Side-chain changes in a minibinder designed against Csm2

Target, the type III-A CRISPR-associated protein Csm2 from Thermosipho: MVIDKETAKKILDKNLDRGGIFLFKNSEELAKYISKYVNSTQLRKYFGEVKKISENEETFKYEIRKFLAIMLYSIARNKKVVNNKNKKGKNENEEINRILDDFSKSITNMVQVVSEGDLNYLKRFKDFFEAVVAYYKFYNPNSK

Starting design, a 92-residue minibinder: MSKKDEKKQVKKVIKLFKDLIKKFLKKYEEAKKKTKKSLSENTEFVDDTMDLIDDLFDKGGLDLKNEKSPAVQLFAELFPRFLMLVAYGKDQ

Predicted starting complex, target first:
Amino acid sequence: MVIDKETAKKILDKNLDRGGIFLFKNSEELAKYISKYVNSTQLRKYFGEVKKISENEETFKYEIRKFLAIMLYSIARNKKVVNNKNKKGKNENEEINRILDDFSKSITNMVQVVSEGDLNYLKRFKDFFEAVVAYYKFYNPNSK
Amino acid sequence: MSKKDEKKQVKKVIKLFKDLIKKFLKKYEEAKKKTKKSLSENTEFVDDTMDLIDDLFDKGGLDLKNEKSPAVQLFAELFPRFLMLVAYGKDQ
């Protein structure tokens, strides 16, 4: 699952998504997709950086690009070693890495759309990321 | 699960969301008095909202994997409506 640039624009433009139906549907789908493979602590750390992005017309595009660079570096460090010696572990690690790559691509596309937009796009991105974190808890409760 | 136990769990979910909304509205009103612009820039309010959501899941005690449970179905219906309320509040 990858949120492409066209889908990202529909999520982030409040004139295209009345009531946020598309935003919350896609945030749930992304949260479900990453729920087993993206670490909860890391996801909340990324959101911690997102919520701090200043809603300042002169600086927000720089700040969101900086956030993206930090997140992509963190995700690259979390990729799993693929080892041919253990076929079962190999397939799981390849799936984990694919899902991390898909998450990275999705957020990259969304950041690109925010960078081409205005502060309303930033506010929608914050809402989207918050919803992903919230839905993540629904699909990955600690009570097991 | 007996029908009696199912009714108890449904009532628990209703109570959980009533308490959640009450706490959120209190935090919203407090934050609105202090914040004259967008509440999405009030990181304390955003953190408080996420803490309320964490508490909801920690206190719920539901097996959310039981998709046929009426209580889980109700929880799944109410949760996105709460998130819509949060987003609406931050858009003020």

The site is mostly helical. It combines the target's nonpolar and aromatic Phe24, Phe47, Ala134, Tyr135 and Phe138 with charged residues such as Arg44, Lys51, Glu55, Glu130 and Lys137. The binder meets it with helices 2 and 3 and the loop before helix 2. All structures and outcomes here are computed, and none has been checked by experiment. Each trial alters the binder and is compared with the working design, the best up to that point.

Trial 1. A76R replaces an alanine in binder helix 3 that touches the target's Phe138. By the model, the variant is far more likely to bind, and it becomes the working design. Arg76 keeps the ring contact and adds a salt bridge to the target's Glu28. Arginine probably suits this spot because its hydrocarbon stem can lie against a ring while its charged tip reaches an acid.

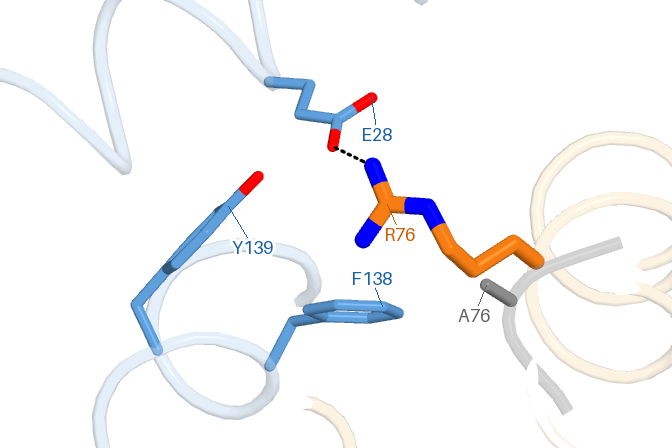
A76R beside target Glu28, Phe138 and Tyr139, with the old side chain in gray, the new one in orange and target residues in blue. These views use one predicted model apiece and draw its polar contacts as dashes; a bond that most other predictions lack is treated as absent in the text.

Trial 2. E41H alters a binder loop glutamate that rests against the target's Glu55 and hydrogen-bonds to its backbone, despite their matching charges. The model rates binding less likely, and Glu41 stays. His41 only grazes target residues Ile53, Ser54, Glu55 and Lys126. Losing the hydrogen bond apparently costs more than relieving the repulsion gains.

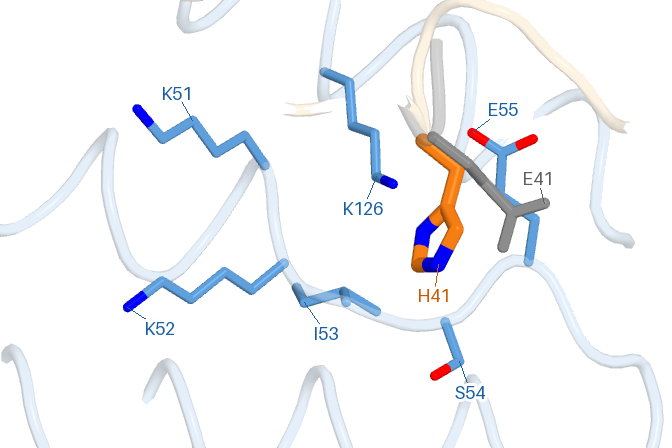
E41H with target Ile53, Ser54, Glu55 and Lys126.

Trial 3. V46P puts proline into binder helix 2, where valine lies against the target's Phe47 and Lys51. Predicted binding becomes far less likely, and the change is dropped. The model cannot place this variant on the target with confidence. Proline lacks the backbone NH that a helix needs for hydrogen bonding, so it may distort this part of the binding face.

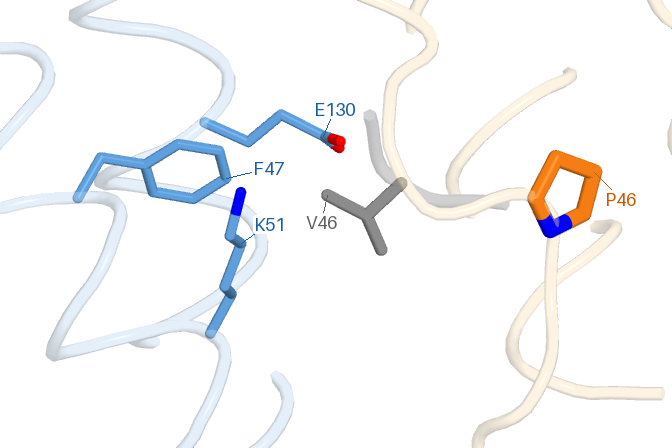
V46P, laid onto the earlier design's pose, with target Phe47, Lys51 and Glu130.

Trial 4. E41N/D58W changes both the binder glutamate at target Glu55 and a helix 2 aspartate that forms a salt bridge with target Lys137. The variant is about as likely to bind as before, by the model, and is not kept. Asn41 preserves the contact and backbone hydrogen bond with Glu55 without the negative charge, while Trp58 finds no lasting partner. Both changes could be harmless, or a gain at one could offset a loss at the other.

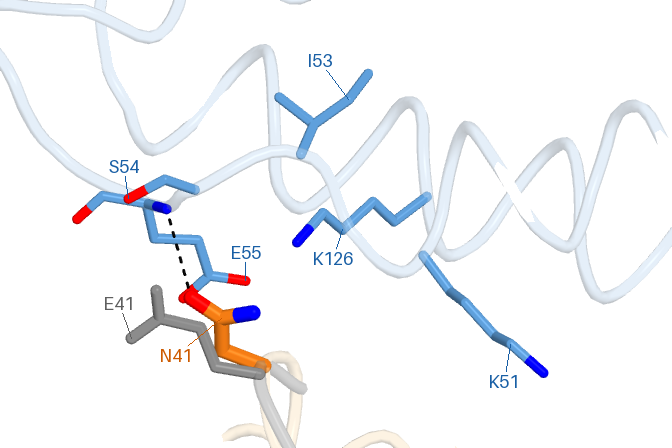
E41N with target Lys51, Ile53, Ser54, Glu55 and Lys126.

Trial 5. R76S exchanges the binder arginine that reaches the target's Glu28 and Phe138. The model finds the result far less likely to bind, so Arg76 remains. No reliable bound arrangement emerges. Serine is presumably too short to reach Glu28, and it is also more polar and less helix-friendly than the original alanine.

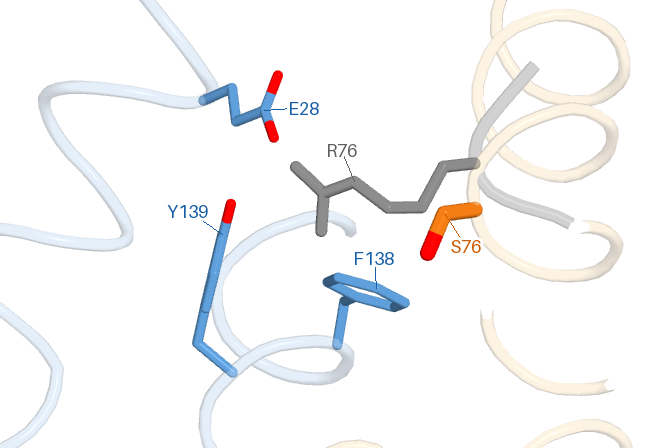
R76S with target Glu28, Phe138 and Tyr139.

Trial 6. L64F changes a binder loop leucine that touches the target's Phe138. Binding is far more likely by the model, and the variant becomes the working design. Phe64 meets the same residue, while the salt bridge from binder Asp58 to target Lys137 disappears. A broad, flat ring may cover Phe138 better than leucine does, though the contacts alone do not explain so large a gain.

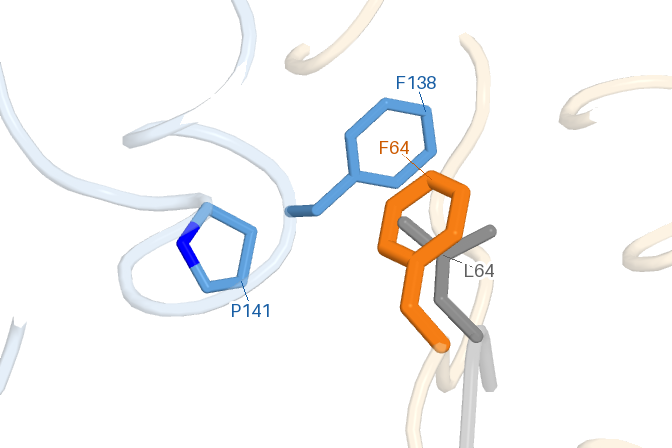
L64F with target Phe138 and Pro141.

Trial 7. F79W/M84V alters two residues of binder helix 3: Phe79 sits against the target's Ala134, Tyr135 and Phe138, and Met84 against its Phe24. The pair leaves the design far less likely to bind in the model and is discarded. Both new residues keep those partners, but binder Ile53 loses target Ala134. Tryptophan may crowd the interface, or the short, branched valine may fit the helix poorly. The trial cannot separate the two.

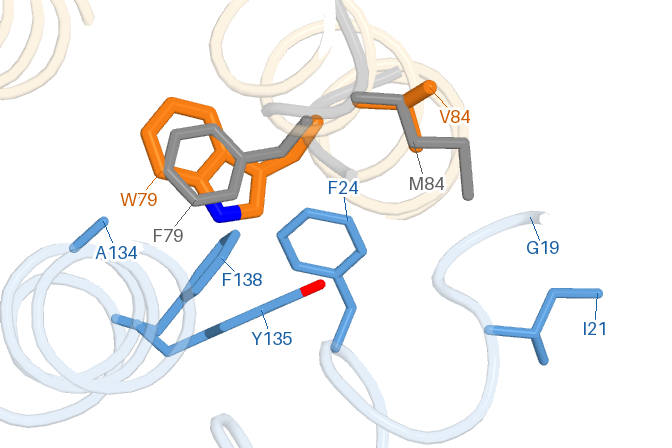
F79W/M84V with target Phe24, Ala134, Tyr135 and Phe138.

Trial 8. F75L substitutes leucine for a ring in binder helix 3 that contacts the target's Phe138. By the model, this design is less likely to bind, and Phe75 is retained. Leu75 still reaches Phe138, binder Asp58 regains target Lys137, and binder Phe64 picks up target Pro141. These additions do not explain the decline, which may reflect a looser fit without the ring.

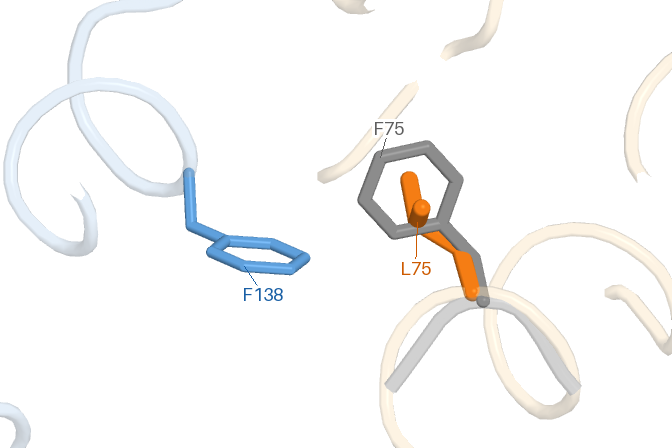
F75L with target Phe138.

Trial 9. L83N replaces a leucine in binder helix 3 that nestles among the target's Phe24, Ala134 and Tyr135. The modelled likelihood of binding falls sharply, and the working design stands. Asn83 keeps only Phe24. In helix 2, Thr43, Val46 and Met50 lose target Lys52, Lys51 and Arg44 respectively, while Met50 gains target Glu130. A small polar amide seems a poor filler for this nonpolar patch, and the disturbance appears to spread.

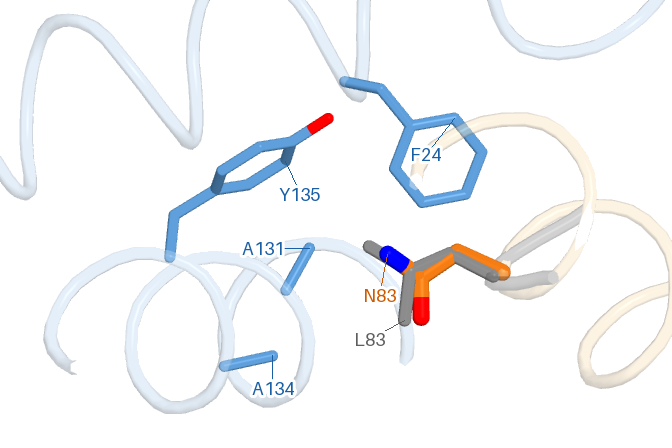
L83N with target Phe24, Ala131, Ala134 and Tyr135.

Trial 10. F79Y/P80L changes neighbors in binder helix 3. Phe79 contacts the target's Ala134, Tyr135 and Phe138, whereas Pro80 merely brushes its Phe24 and Tyr135. Together the changes make binding more likely by the model, and both enter the working design. Tyr79 keeps the ring's partners and hydrogen-bonds to the Ala134 backbone, and Leu80 settles against Phe24, although binder Ile53 loses Ala134. The new bond, the added nonpolar contact and the removal of a helical proline could each contribute.

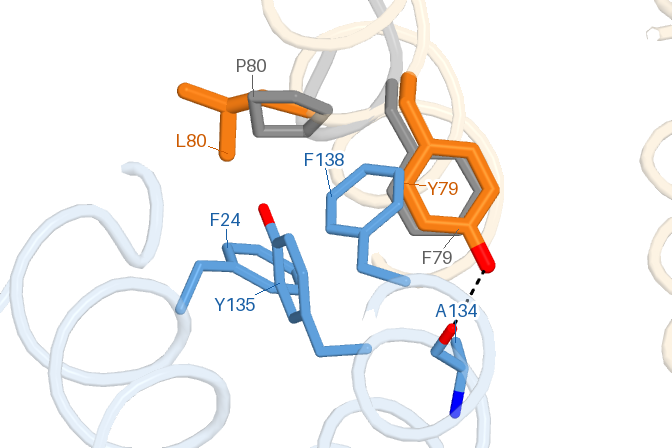
F79Y/P80L with target Phe24, Ala134, Tyr135 and Phe138.

Trial 11. F57L/F64Y alters two binder rings that touch the target's Phe138 and Pro141, with Phe57 also meeting its Lys137. The predicted chance of binding is essentially unchanged, and neither is adopted. Leu57 gives up only Pro141, and Tyr64 keeps its partners. Binder Asp54 and Asp58 lose salt bridges to target Arg44 and Lys144, and binder Val46 loses target Lys51. Meanwhile Asp54 comes to rest against Lys137, and binder Glu67 pairs with target Lys32. The gains and losses may roughly cancel.

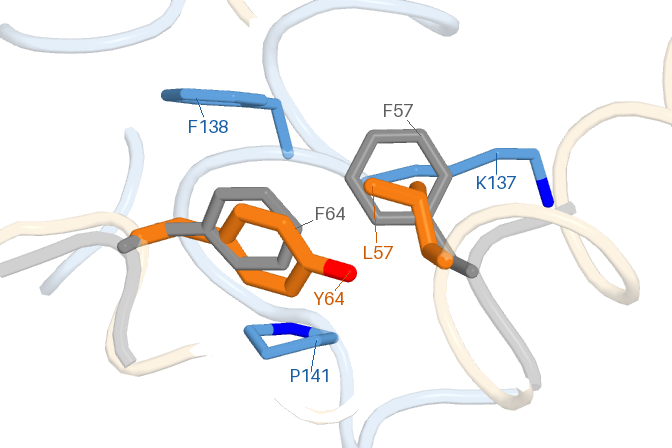
F57L/F64Y with target Lys137, Phe138 and Pro141.

Trial 12. F75Y adds a hydroxyl to the binder ring at position 75, which lies against the target's Phe138. The model judges the variant about equally likely to bind, so Phe75 stays. Tyr75 makes the same contact and no new bond to the target. Taken with the leucine in trial 8, this suggests that the aromatic ring is what matters here.

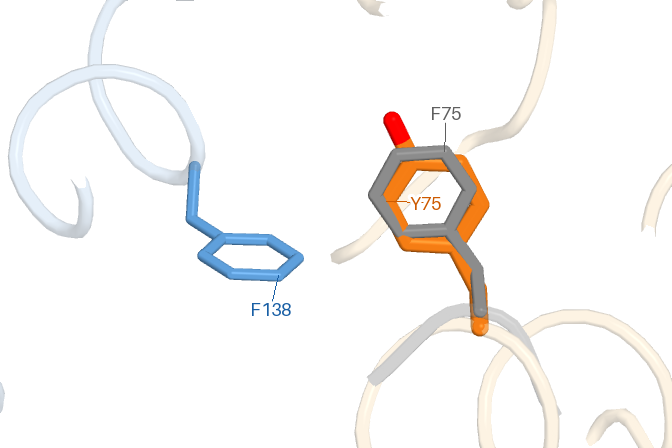
F75Y with target Phe138.

Trial 13. M84L replaces the binder methionine that now touches the target's Ile21 and Phe24. Binding is about as likely as before in the model, and the working design is unchanged. Leu84 holds Phe24 but not Ile21. A similarly sized nonpolar residue seems sufficient, and the Ile21 contact appears to add little.

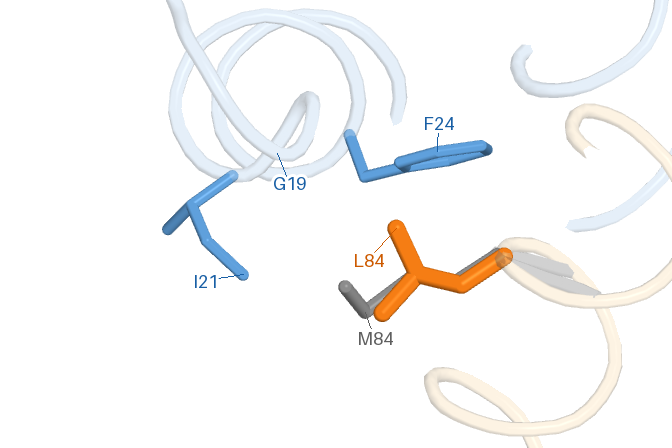
M84L with target Gly19, Ile21 and Phe24.

Trial 14. L83N is tried again, now with Tyr79 and Leu80 present and binder Leu83 still touching the target's Phe24, Ala134 and Tyr135. The variant is less likely to bind by the model and is set aside. Asn83 again retains only Phe24. Binder Tyr79 loses target Phe138, while binder Ile53 gains target Lys137. The penalty is milder than in trial 9, perhaps because the altered neighbors help hold helix 3 in place.

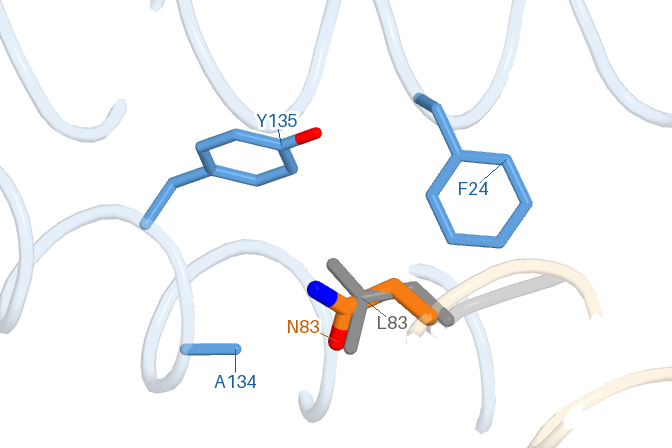
L83N with target Phe24, Ala134 and Tyr135.

Trial 15. L83E puts an acid in place of the same binder leucine, amid the target's Phe24, Ala134 and Tyr135. In the model this makes binding less likely, and Leu83 is kept. Glu83 touches only Phe24, and binder Tyr79 loses its hydrogen bond to Ala134, although binder Asp91 no longer sits near the similarly charged target Asp127. Both asparagine and glutamate lose the same partners, which suggests that the patch needs a nonpolar side chain.

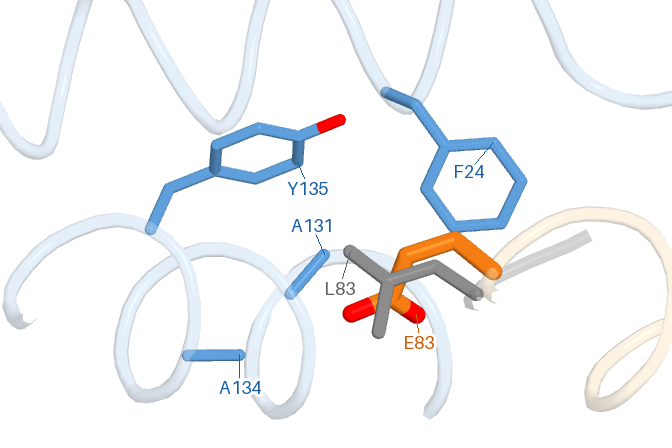
L83E with target Phe24, Ala131, Ala134 and Tyr135.

Trial 16. L80K exchanges the binder leucine at position 80, which rests on the target's Phe24. The model considers the variant less likely to bind, and it is not carried forward. Lys80 leaves Phe24 and only skims target Tyr135, and binder Met84 loses target Ile21. Lysine, like proline, cannot be seen to make much contact here, and its charge probably suits this aromatic surface poorly.

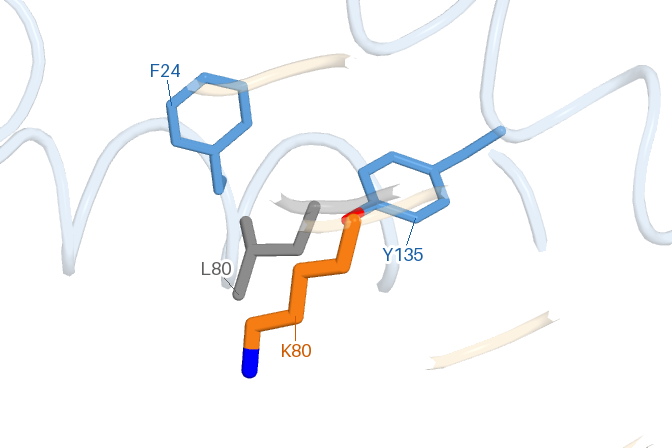
L80K with target Phe24 and Tyr135.

The best design overall comes from trial 10 and carries L64F/A76R/F79Y/P80L. By the model, it is far more likely to bind than the starting design, and its interface is predicted with confidence.

Final design: MSKKDEKKQVKKVIKLFKDLIKKFLKKYEEAKKKTKKSLSENTEFVDDTMDLIDDLFDKGGLDFKNEKSPAVQLFRELYLRFLMLVAYGKDQ

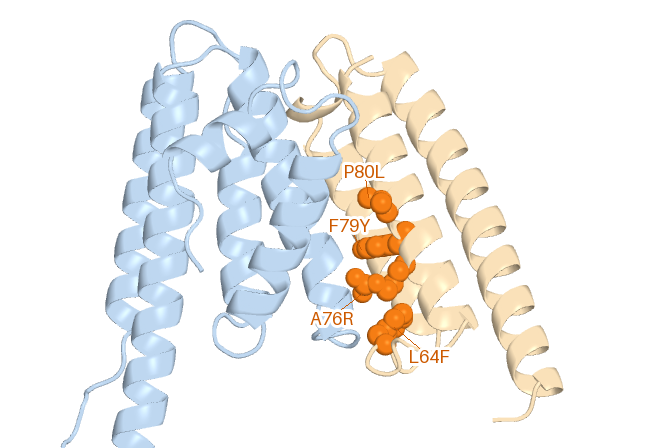
The whole final complex, with the target in pale blue, the binder in pale orange and the side chains that differ from the start as orange spheres.

For this target, the predictions favor a binder that covers two neighboring nonpolar patches and pairs with the charges around them. At the target's Phe138, they favor phenylalanine over leucine at binder positions 64 and 75, with tyrosine tolerated at 75. Position 76 does best with arginine, which spans Phe138 and the target's Glu28. At the target's Phe24, Ala134 and Tyr135, they favor leucine at binder position 83, methionine or leucine at 84, and the pair Tyr79 and Leu80, whose tyrosine also hydrogen-bonds to the target backbone.

Binder helix 2 supplies Val46 and Met50 against target Phe47, and acids facing the target's lysines and Arg44, though no acid there is tested alone. Position 41 appears to need a side chain that can hydrogen-bond to the backbone of target Glu55, as glutamate and asparagine do. The predictions argue against proline at binder position 46, histidine at 41, serine at 76, lysine at 80, polar or charged residues at 83, and the combination of Trp79 with Val84.